Nanobody mutations against RecF

The target is the DNA replication and repair protein RecF from Pseudoalteromonas atlantica.

Target sequence: MKLDSVQIRNLRNLQHVTFKPSHGVNFILGINGSGKSSILEAIHYLGFGRSFRTSKHKNVIQNEQESFTVFCECLEDSTTQRLGLSRSINDTVSVSINGIKGNKVSDLVSLLPVQIFTPQSSDILLGAPKLRRKYIDWCLFHVEHSFLTCSNAYSRLLKHNNALCRKQQVGYANPQRVYWTDLLAQYGSELTEFRNAMMTRLIPLITSNLAQFLPEFCVEISYYRGWEKGLELNEALTKSADRDYKNGYISVGPHKADVRFKISGKPAQEVLSRGQLRMLVAALQLATTQCLMSYTQKTCIFLLDDVGAELDAAKREVFIDRLLESNTQLFVTAIEEHQLEFIDKYQNKKMFHVEHGQVREES

Starting nanobody, numbered sequentially along the chain: EVQLVESGGGLVQPGRSLTLSCAASGFTFSEYDYSWYRQAPGKQRELVALIYGGSTLYADSVKGRFTISRDNAKNSIYLQMNSLRPEDTALYYCAAELTWLFSGTEDTDYWGQGTQVTVSS

Predicted starting complex, target first:
């Protein structure tokens, strides 16, 4: 889906903003503190149900206001849809789809695939394995109909099984423990099958993109499922049971999975510079964009925050070109127009200026 | 304000039935997965039933006797308890959990205050 119009109310310094983006690339210029990242945050909220800048929803609401609202009109295959999200100080979330309220956030975000590239995007590689699991799972959520139900069931069962491990540690035994562990194994095996299939699709795409972004390196990509090769998950859970009781948590399963990147047998994050790590992340996010388009024919909305600080000029142009080739709607922030000197080559573009929380389209 | 309020508990004879209800308010009901827990005197709290989307899971001790359901229009979750036994005597809690994949650190489990079920002659 591509955005035809966006309306933002009471989000940070954006009191009331309305603009009509290009279906191609949208350049958003402004000094730090003007509101340019807040425009990306609004669009991100439609695609994720949360901010990329803060975990605290109160920090997103404009001072002295009780809520913020983001509304858009979007086009998919000649069908116009009207999507809205509001979040209040008391953490009430309201989702509207075509004038109908009471929808889930997951219903909204499934309609509007959004990705973001920020100064913090290298955390996918430098951070904990859960960030790499979220990378795979974003793609699965948009591509696989039954993934969300399976993932949620596994998470709930994991919480219950962890609680059983903690009670066993202090001498309380639950006679149904084997029953709950077998259910955990059933859903965990299914979740792992989803992820294995997705990695099989993603690895060739990532490898192809890396040939363009990091041609001097051969990056080896592998998926660790979260337990020992050669065992079924129920066998692995049985094998780890004594350790899990001692430690008070389940130590094996897809919640321990990871994606591993190696160069000559060493972790890529120990070999690559910070700039090279950003190029690896760009290759990863381009791959998920390509996968989404290939399997669903859905357009991705892609947000590039502070592109001038994150990529050198040649890499910016290549990355934007590759995203546009994947039928992506782009929103790119920059401080100075000079950082975007290559933009004259794009025919389907708009330029917006942001000052003091106000947005103006350049004619 | 977020609230889960259980009702329908009481004193009942073995072999009889009860229906527990949990009314949710103050949040988007459809965004959460729901469960029933119980805690007997002197015992740990245990999971009784879960409902996720269109799926349900049950503790082995209640399977075939208890049924969890949800009504999105009424913002309510139910536990139908049939063929009640004295060992089902407990304080029963409704719980809501947001397990949405892209949830941040703002996600919180919500619990009701509980409703007492006593099964005795």
């Amino acid at each position: 889906m591509k955005l035809d119009s966006v309306q933002i109310r009471n989000l940070r310094n954006l009191q009331h903003v309305t603009f009509k983006p290009s279906h191609g690339v949208n350049f958003i210029l402004g000094i730090n503190g003007s509101g340019k990242s807040s425009i990306l945050e609004a669009i991100h909220y439609l695609g994720f149900g949360r901010s990329f800048r803060t975990s605290k929803h109160k920090n997103v609401i404009q001072n002295e206001q009780e809520s913020f609202t983001v509304f858009c009109e979007c086009l998919e295959d000649s069908t116009t849809q009207r999507l809205g999200l509001s979040r209040s100080i008391n953490d009430t979330v309201s989702v509207s789809i075509n004038g109908i309220k009471g929808n889930k956030v997951s219903d909204l975000v499934s309609l509007l695939p959004v990705q973001i590239f920020t100064p913090q995007s290298s955390d996918i590689l430098l951070g904990a394995p859960k960030l790499r699991r979220k990378y795979i799972d974003w793609c699965l959520f948009h591509v696989e109909h039954s993934f969300l139900t399976c993932s949620n069931a596994y998470s709930r069962l994991l919480k219950h099984n962890n609680a059983l491990c903690r009670k066993q540690q202090v001498g309380y035994a639950n006679p149904q423990r084997v029953y709950w562990t077998d259910l955990l194994a059933q859903y965990g095996s299914e979740l792992t099958e989803f992820r294995n299939a997705m990695m099989t699709r993603l690895i060739p795409l990532i490898t192809s993109n890396l040939a363009q972004f990091l041609p001097e390196f051969c990056v080896e990509i592998s998926y660790y499922r979260g337990w020992e090769k050669g065992l079924e998950l129920n066998e692995a859970l049985t094998k780890s049971a004594d350790r899990d009781y001692k430690n008070g948590y389940i130590s094996v399963g897809p919640h321990k999975a990871d994606v591993r990147f190696k160069i000559s047998g060493k972790p890529a994050q120990e070999v690559l510079s910070r700039g090279q790590l950003r190029m690896l992340v760009a290759a990863l996010q381009l791959a998920t964009t390509q996968c989404l388009m290939s399997y669903t024919q859905k357009t991705c909305i892609f947000l590039l925050d502070d592109v001038g600080a994150e990529l050198d000029a040649a890499k910016r142009e290549v990355f934007i070109d590759r995203l546009l080739e994947s039928n992506t709607q782009l929103f790119v922030t920059a401080i100075e127009e000079h950082q975007l000197e290559f933009i004259d080559k794009y025919q389907n573009k708009k330029m917006f200026h942001v000052e003091h929380g106000q947005v103006r389209e350049e004619s | 304000e977020v609230q889960l309020v259980e009702s329908g508990g009481g004193l009942v004879q073995p072999g009889r039935s009860l229906t527990l209800s949990c009314a949710a308010s103050g949040f988007t009901f459809s965004e959460y997965d729901y469960s029933w827990y119980r805690q007997a005197p002197g015992k740990q709290r245990e999971l009784v039933a879960l409902i996720y989307g269109g799926s349900t899971l049950y503790a082995d001790s209640v399977k075939g006797r208890f049924t969890i359901s949800r009504d999105n229009a009424k913002n309510s979750i139910y536990l139908q308890m049939n063929s009640l036994r004295p060992e089902d005597t407990a304080l029963y809690y409704c719980a809501a959990e947001l397990t949405w994949l892209f949830s941040g650190t703002e996600d919180t489990d919500y619990w009701g205050q509980g409703t007492q079920v006593t099964v005795s002659s």

All structures and outcomes here are computed, and none comes from a measurement.

The first candidate changes binder Phe102 to Tyr in CDR3. The phenylalanine lies against target Phe48 and Trp138, and its backbone hydrogen-bonds to target Arg50. Swapped into the starting design, the mutation is predicted to impair binding, so the start remains the current lead. The mutant cannot be placed reliably on the target. One possibility is that this version of the loop accommodates an added hydroxyl poorly beside the aromatic patch.

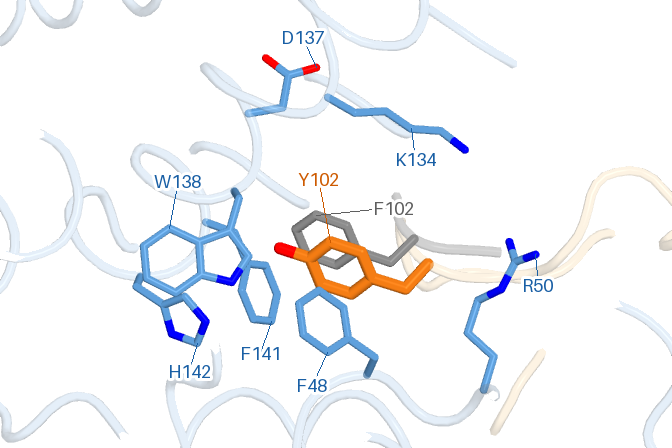
Binder Phe102 to Tyr near target Phe48, Arg50 and Trp138, with the old side chain gray, the new one orange and target residues blue. In every panel, a dashed line is a polar contact in that particular model; the discussion ignores those that don't recur across predictions.

The next candidate combines binder Ser30 to Tyr, Glu31 to Leu, Ser35 to Asp, Leu57 to Trp and Phe102 to Tyr. In CDR1, Ser30 and Glu31 hydrogen-bond to the target backbone at Gly102 and Val105, and Ser35 to target Arg156. In CDR2, Leu57 touches target Leu157, Leu183 and Tyr187. This variant's modelled grip is looser than before, and it is dropped. With no dependable structure and so many changes, the loss cannot be assigned, although Tyr102 is already unfavorable alone in this background.

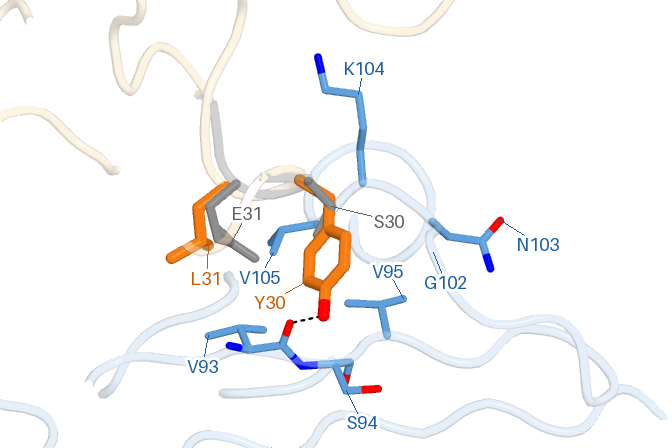
Binder Ser30 to Tyr and Glu31 to Leu near target Gly102, Lys104 and Val105, with the old binder laid onto the new pose.

In CDR3, one candidate changes Leu98 to Thr, Thr99 to Ile, Trp100 to Asp, Leu101 to Trp and Asp107 to Ser. Beforehand, Thr99 touches target Asn152, Trp100 rests on target Ser106, Val109 and Phe141, and Leu101 meets target Asp137. The other two have no stable partner. The variant should bind slightly more tightly, by prediction, and becomes the current lead. Trp101 now lies on target Phe141 and Leu148, while Asp100 makes no lasting contact. Ile99 meets target Ser155 and Arg156, Thr98 grazes that arginine, and Ser107 hydrogen-bonds to target Lys159. The new tryptophan plausibly takes over the old one's hydrophobic role, though no single mutation can be credited.

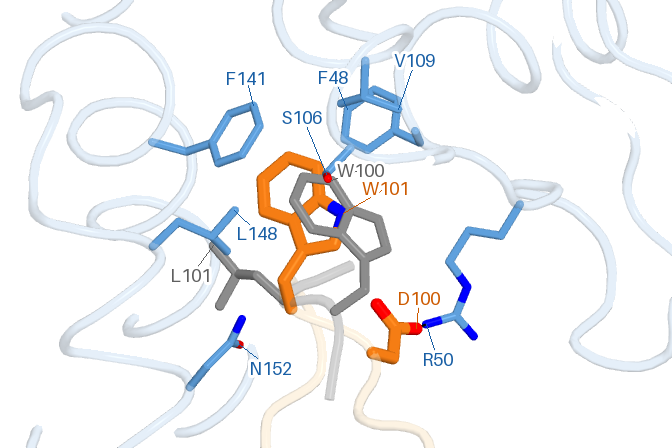
Binder Leu101 to Trp and Trp100 to Asp near target Val109, Phe141 and Leu148.

Binder Ile99 to Val is then paired with Ser103 to Gln. Ile99 sits against target Ser155 and Arg156, and Ser103 only brushes target Arg50. The pair is predicted to be about binding-neutral and is not kept. Gln103 reaches target Arg50 and hydrogen-bonds to target Lys134, while Val99 retains the Arg156 contact. These gains may be offset elsewhere, as binder Asp33 loses a salt bridge to target Arg156 and binder Trp101 leaves target Phe141.

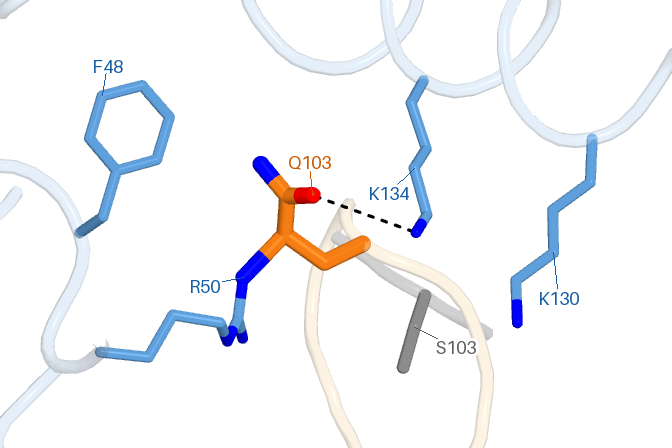
Binder Ser103 to Gln near target Arg50, Lys130 and Lys134.

Another candidate changes Leu50 to Met in CDR2, where the leucine leans on target Arg156. Computed affinity decreases slightly relative to the current lead, so the methionine is not adopted. It touches the same arginine, as binder Tyr52 now does, and the contacts do not explain the loss. A more flexible side chain may cost more to hold in place.

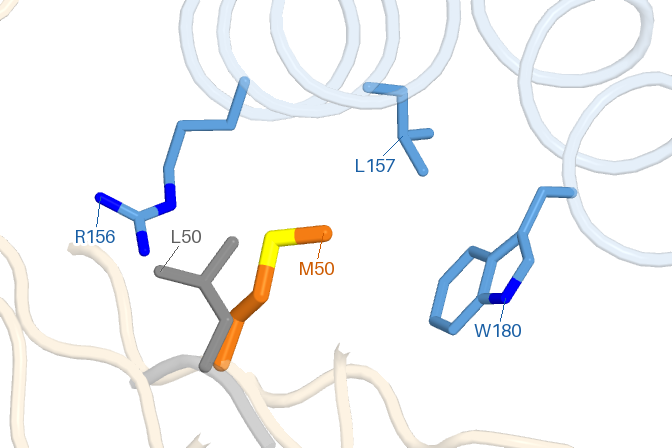
Binder Leu50 to Met near target Arg156, Leu157 and Trp180.

Binder Leu50 to Phe comes next, together with Ile99 to Val. Both old residues touch target Arg156, and Ile99 also meets target Ser155. Introduced into the current lead, the pair slightly boosts predicted binding and is carried forward. Phe50 stays on the arginine and Val99 shifts to target Asn152. Target Arg156 gains a hydrogen bond from binder Ser35 and loses its salt bridge with binder Asp33. An aromatic ring can suit arginine's flat, charged group, which may account for the gain, but Phe50 is not tested alone.

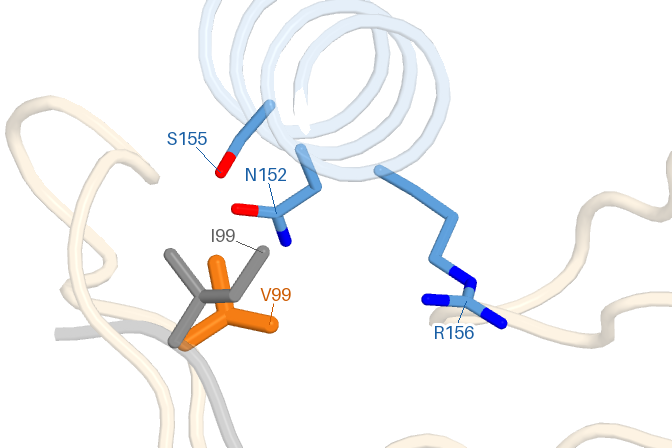
Binder Ile99 to Val near target Asn152, Ser155 and Arg156.

The following candidate changes binder Ser30 to Asn and Glu106 to Thr. Ser30 skims the target loop from Gly102 to Lys104, and Glu106 forms a salt bridge with target Lys130. The modelled grip is far tighter than before, and this becomes the current lead. Asn30 stays in light contact with the same loop, while Thr106 now brushes target Ser155, Arg156 and Lys159. Binder Asp33 gains a salt bridge to target Lys104 and the backbone of binder Asp60 bonds to target Gln176, though CDR1 loses hydrogen bonds to target Val93 and Val105. Releasing Lys130 may let CDR3 settle along the Arg156 helix, but the two mutations' effects cannot be separated.

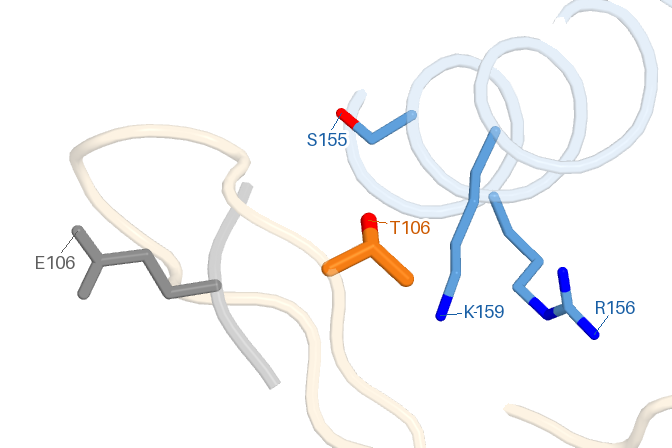
Binder Glu106 to Thr near target Ser155, Arg156 and Lys159, with the old binder laid onto the new pose.

Binder Val99 to Ile, Phe102 to Tyr and Thr105 to Glu are made together. Val99 touches target Asn152, Phe102 lies among target Phe48, Arg50 and Lys134, and Thr105 grazes target Lys130. The set is a slight gain for predicted binding and is kept. All three positions hold their partners, while new contacts link binder Glu31, Tyr52 and Glu97 to target Val93, Asn152 and Arg156, respectively. A negative charge near the lysine or a larger side chain at 99 could help. Tyr102, unfavorable at the start, is either tolerated in the remodelled loop or outweighed by its companions.

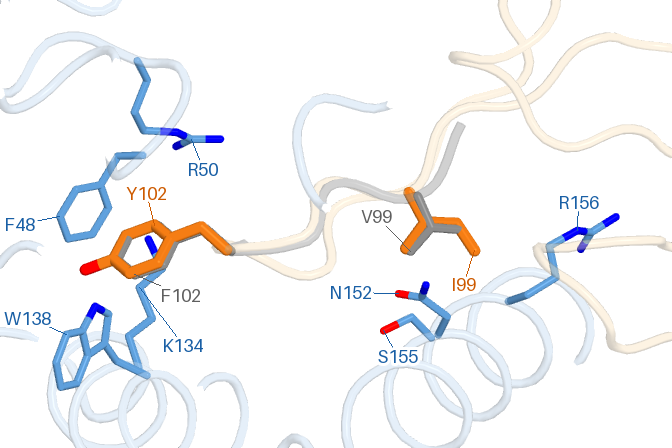
Binder Phe102 to Tyr and Val99 to Ile near target Phe48, Arg50, Lys134 and Asn152.

The next candidate carries binder Tyr102 to Phe, Thr106 to Val and Thr108 to Met. Tyr102 contacts target Phe48, Arg50 and Lys134, Thr106 rests on target Ser155, and Thr108 hydrogen-bonds to target Lys159. The variant is expected to bind about as well as the current lead, which stays. Phe102 adds target Trp138, and Val106 spreads across target Ser155, Arg156 and Lys159, bonding to the lysine through its backbone. Met108 touches that lysine without the threonine's hydrogen bond, so gains and losses may cancel.

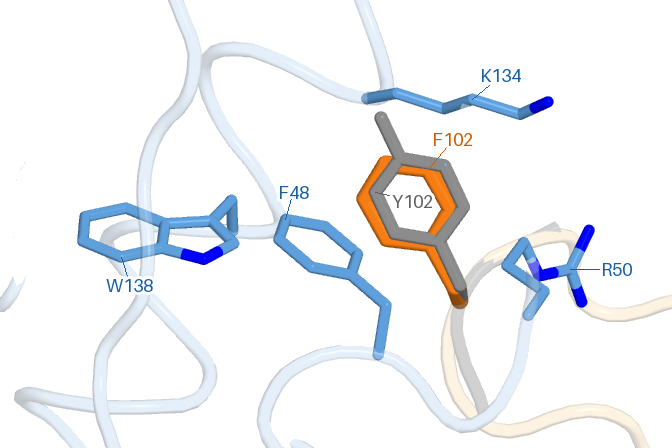
Binder Tyr102 to Phe near target Phe48, Arg50, Lys134 and Trp138.

Binder Tyr102 to Phe is also combined with Ser103 to Thr and Asp109 to Gln. Tyr102 starts with the same partners, Ser103 lightly touches target Arg50, Lys130 and Lys134, and Asp109 has no regular contact. Computed affinity roughly matches the current lead, and the mutations are set aside. Phe102 trades target Arg50 for Trp138, Thr103 settles against target Lys134, and Gln109 remains unengaged. Binder Glu97 leaves target Arg156 for a salt bridge with Lys159, which suggests that contacts are mostly being exchanged.

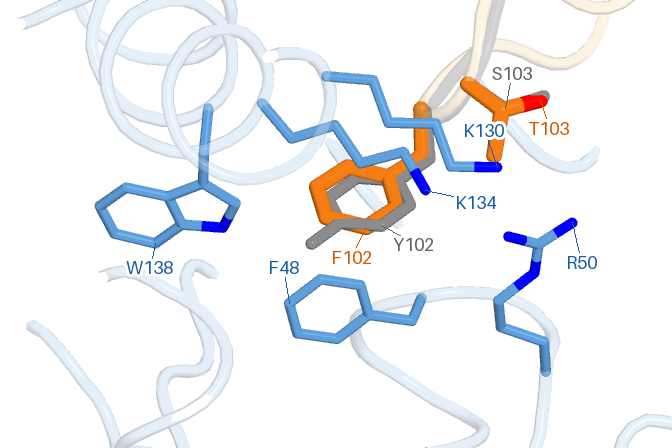
Binder Tyr102 to Phe and Ser103 to Thr near target Phe48, Lys134 and Trp138.

Another candidate has just binder Tyr102 to Phe and Thr106 to Val, replacing the ring beside target Phe48, Arg50 and Lys134 and the threonine on target Ser155. Swapped into the current lead, the pair does not appreciably alter predicted binding and is not adopted. Phe102 keeps the tyrosine's partners, and Val106 again covers target Ser155, Arg156 and Lys159. Losses elsewhere may balance this, including the hydrogen bond from binder Asn30 to the backbone of target Gly102.

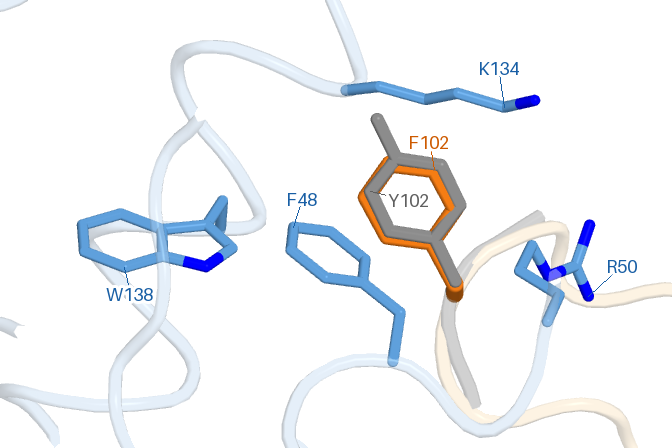
Binder Tyr102 to Phe beside target Phe48, Arg50, Lys134 and Trp138.

Binder Tyr102 to Phe, Ser103 to Thr and Thr106 to Val are then made together. As before, Tyr102 sits by target Phe48, Arg50 and Lys134, Ser103 skims the nearby basic residues, and Thr106 meets target Ser155. The modelled grip is slightly tighter, making this the current lead. Phe102 contacts target Phe48, Lys134 and Trp138, Thr103 leans on that lysine, and Val106 repeats its broader contact and backbone bond to target Lys159. Only Thr103 distinguishes this from the previous candidate, so its extra methyl group may tip the balance. It gives no net gain alongside Thr106 and Gln109, so the benefit seems to depend on context.

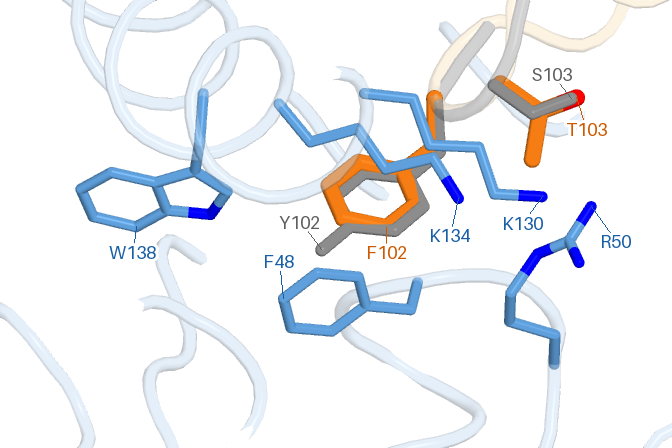
Binder Tyr102 to Phe and Ser103 to Thr beside target Phe48, Arg50, Lys134 and Trp138.

The next candidate changes binder Gly54 to Asp and Thr108 to Met. Gly54, in CDR2, has no stable partner, and Thr108 now only grazes target Lys159. The pair is computed to be roughly binding-neutral and is not kept. Asp54 finds no partner either, and Met108 just brushes target Arg156 and Lys159. Both positions are probably too peripheral to matter much.

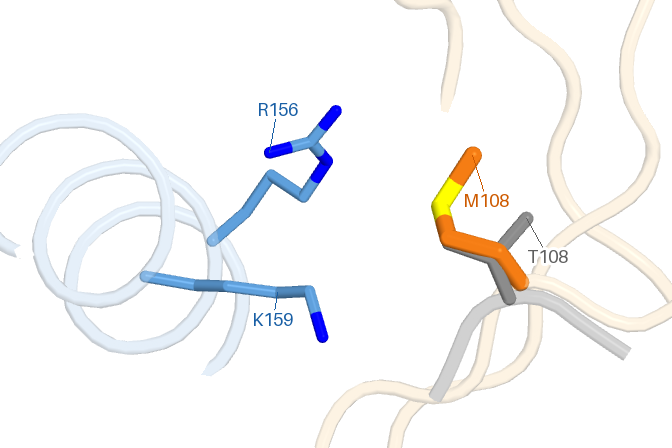
Binder Thr108 to Met near target Arg156 and Lys159.

Binder Glu31 to Asp is tried with Gly54 to Asp. Glu31 lightly touches the target strand from Val93 to Val95, along with Asn103 and Lys104, while Gly54 is unengaged. The variant is expected to bind about as well as the current lead, which is retained. Asp31 makes similarly faint contacts with target Val93 and Gly102 to Lys104, and Asp54 again makes no lasting ones. Such a loose fit is probably insensitive to the length of the acidic side chain.

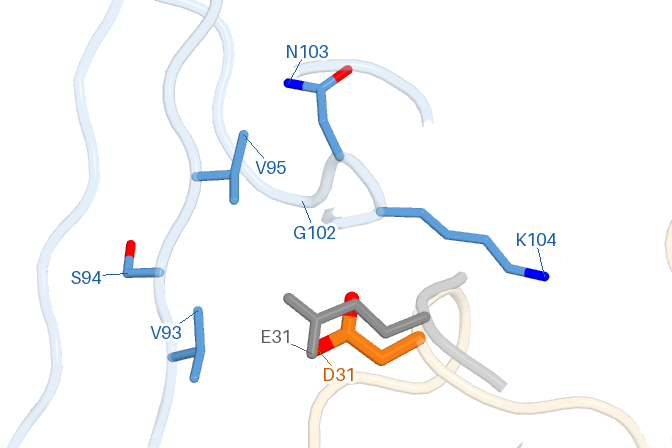
Binder Glu31 to Asp near target Val93, Gly102, Asn103 and Lys104.

Binder Ala59 to Tyr is paired with Val106 to Gln. Ala59, in CDR2, sits against target Trp180, and Val106 spans target Ser155, Arg156 and Lys159. Predicted affinity falls far below that of the current lead, and the candidate is dropped. Tyr59 touches target Gln176 and Trp180. Gln106 keeps the valine's neighbors but swaps the bond to target Lys159 for one to the backbone of Ser155. In the binder framework, Tyr37, Gln44 and Arg45 lose their links to target Arg156, Tyr172 and Lys167, respectively, although Gln44 gains a hydrogen bond to that lysine. The added bulk may shift the framework out of place, and either mutation could be responsible.

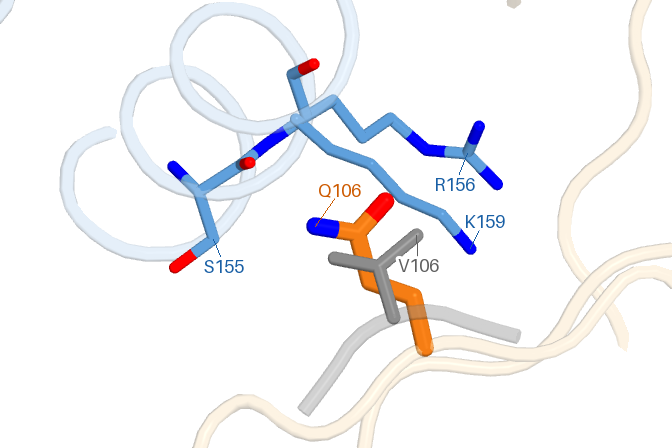
Binder Val106 to Gln near target Ser155, Arg156 and Lys159.

The best design overall is the lead produced by Tyr102 to Phe, Ser103 to Thr and Thr106 to Val. It differs from the start by Asn30, Phe50, Thr98, Ile99, Asp100, Trp101, Thr103, Glu105, Val106 and Ser107. Its interface is modelled with confidence, and its predicted binding is far better than that of the starting nanobody.

Final sequence: EVQLVESGGGLVQPGRSLTLSCAASGFTFNEYDYSWYRQAPGKQRELVAFIYGGSTLYADSVKGRFTISRDNAKNSIYLQMNSLRPEDTALYYCAAETIDWFTGEVSTDYWGQGTQVTVSS

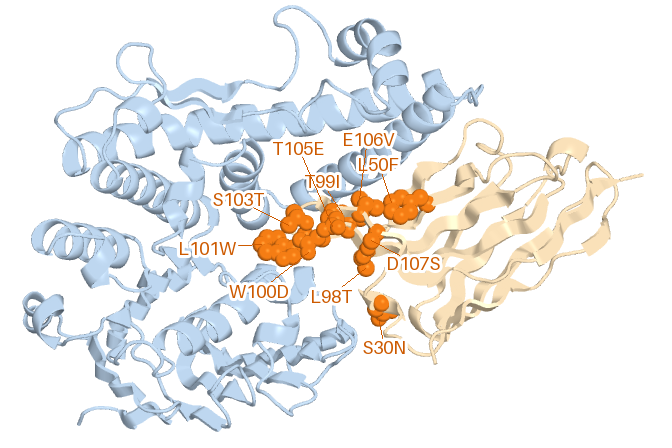
The whole final complex, with the target pale blue, the binder pale orange and side chains that differ from the start as orange spheres.

The predictions favor a binder with aromatic CDR3 residues on the hydrophobic patch around target Phe48. Binder Trp101 covers target Phe48, Val109 and Phe141, and binder Phe102 reaches target Trp138. At the basic rim of the patch, binder Asp100 pairs with target Arg50 and binder Thr103 rests on target Lys134. They also favor close cover of the target helix from Asn152 to His160. There, target Arg156 takes a ring from binder Phe50, a salt bridge from Glu97 and a hydrogen bond from Tyr37, with branched hydrophobic side chains at binder positions 99 and 106 alongside. Binder Leu47 and the small Ala59 meet target Trp180, binder Leu57 meets target Leu157 and Tyr187, and binder Asp33 pairs with target Lys104.

The predictions argue against enlarging binder positions 59 and 106 together, against methionine at 50, and against tyrosine at 102 in the original CDR3, with or without a broad rewrite of CDR1 and position 57. They show little to gain from aspartate at binder positions 31 or 54, methionine at 108 or glutamine at 109.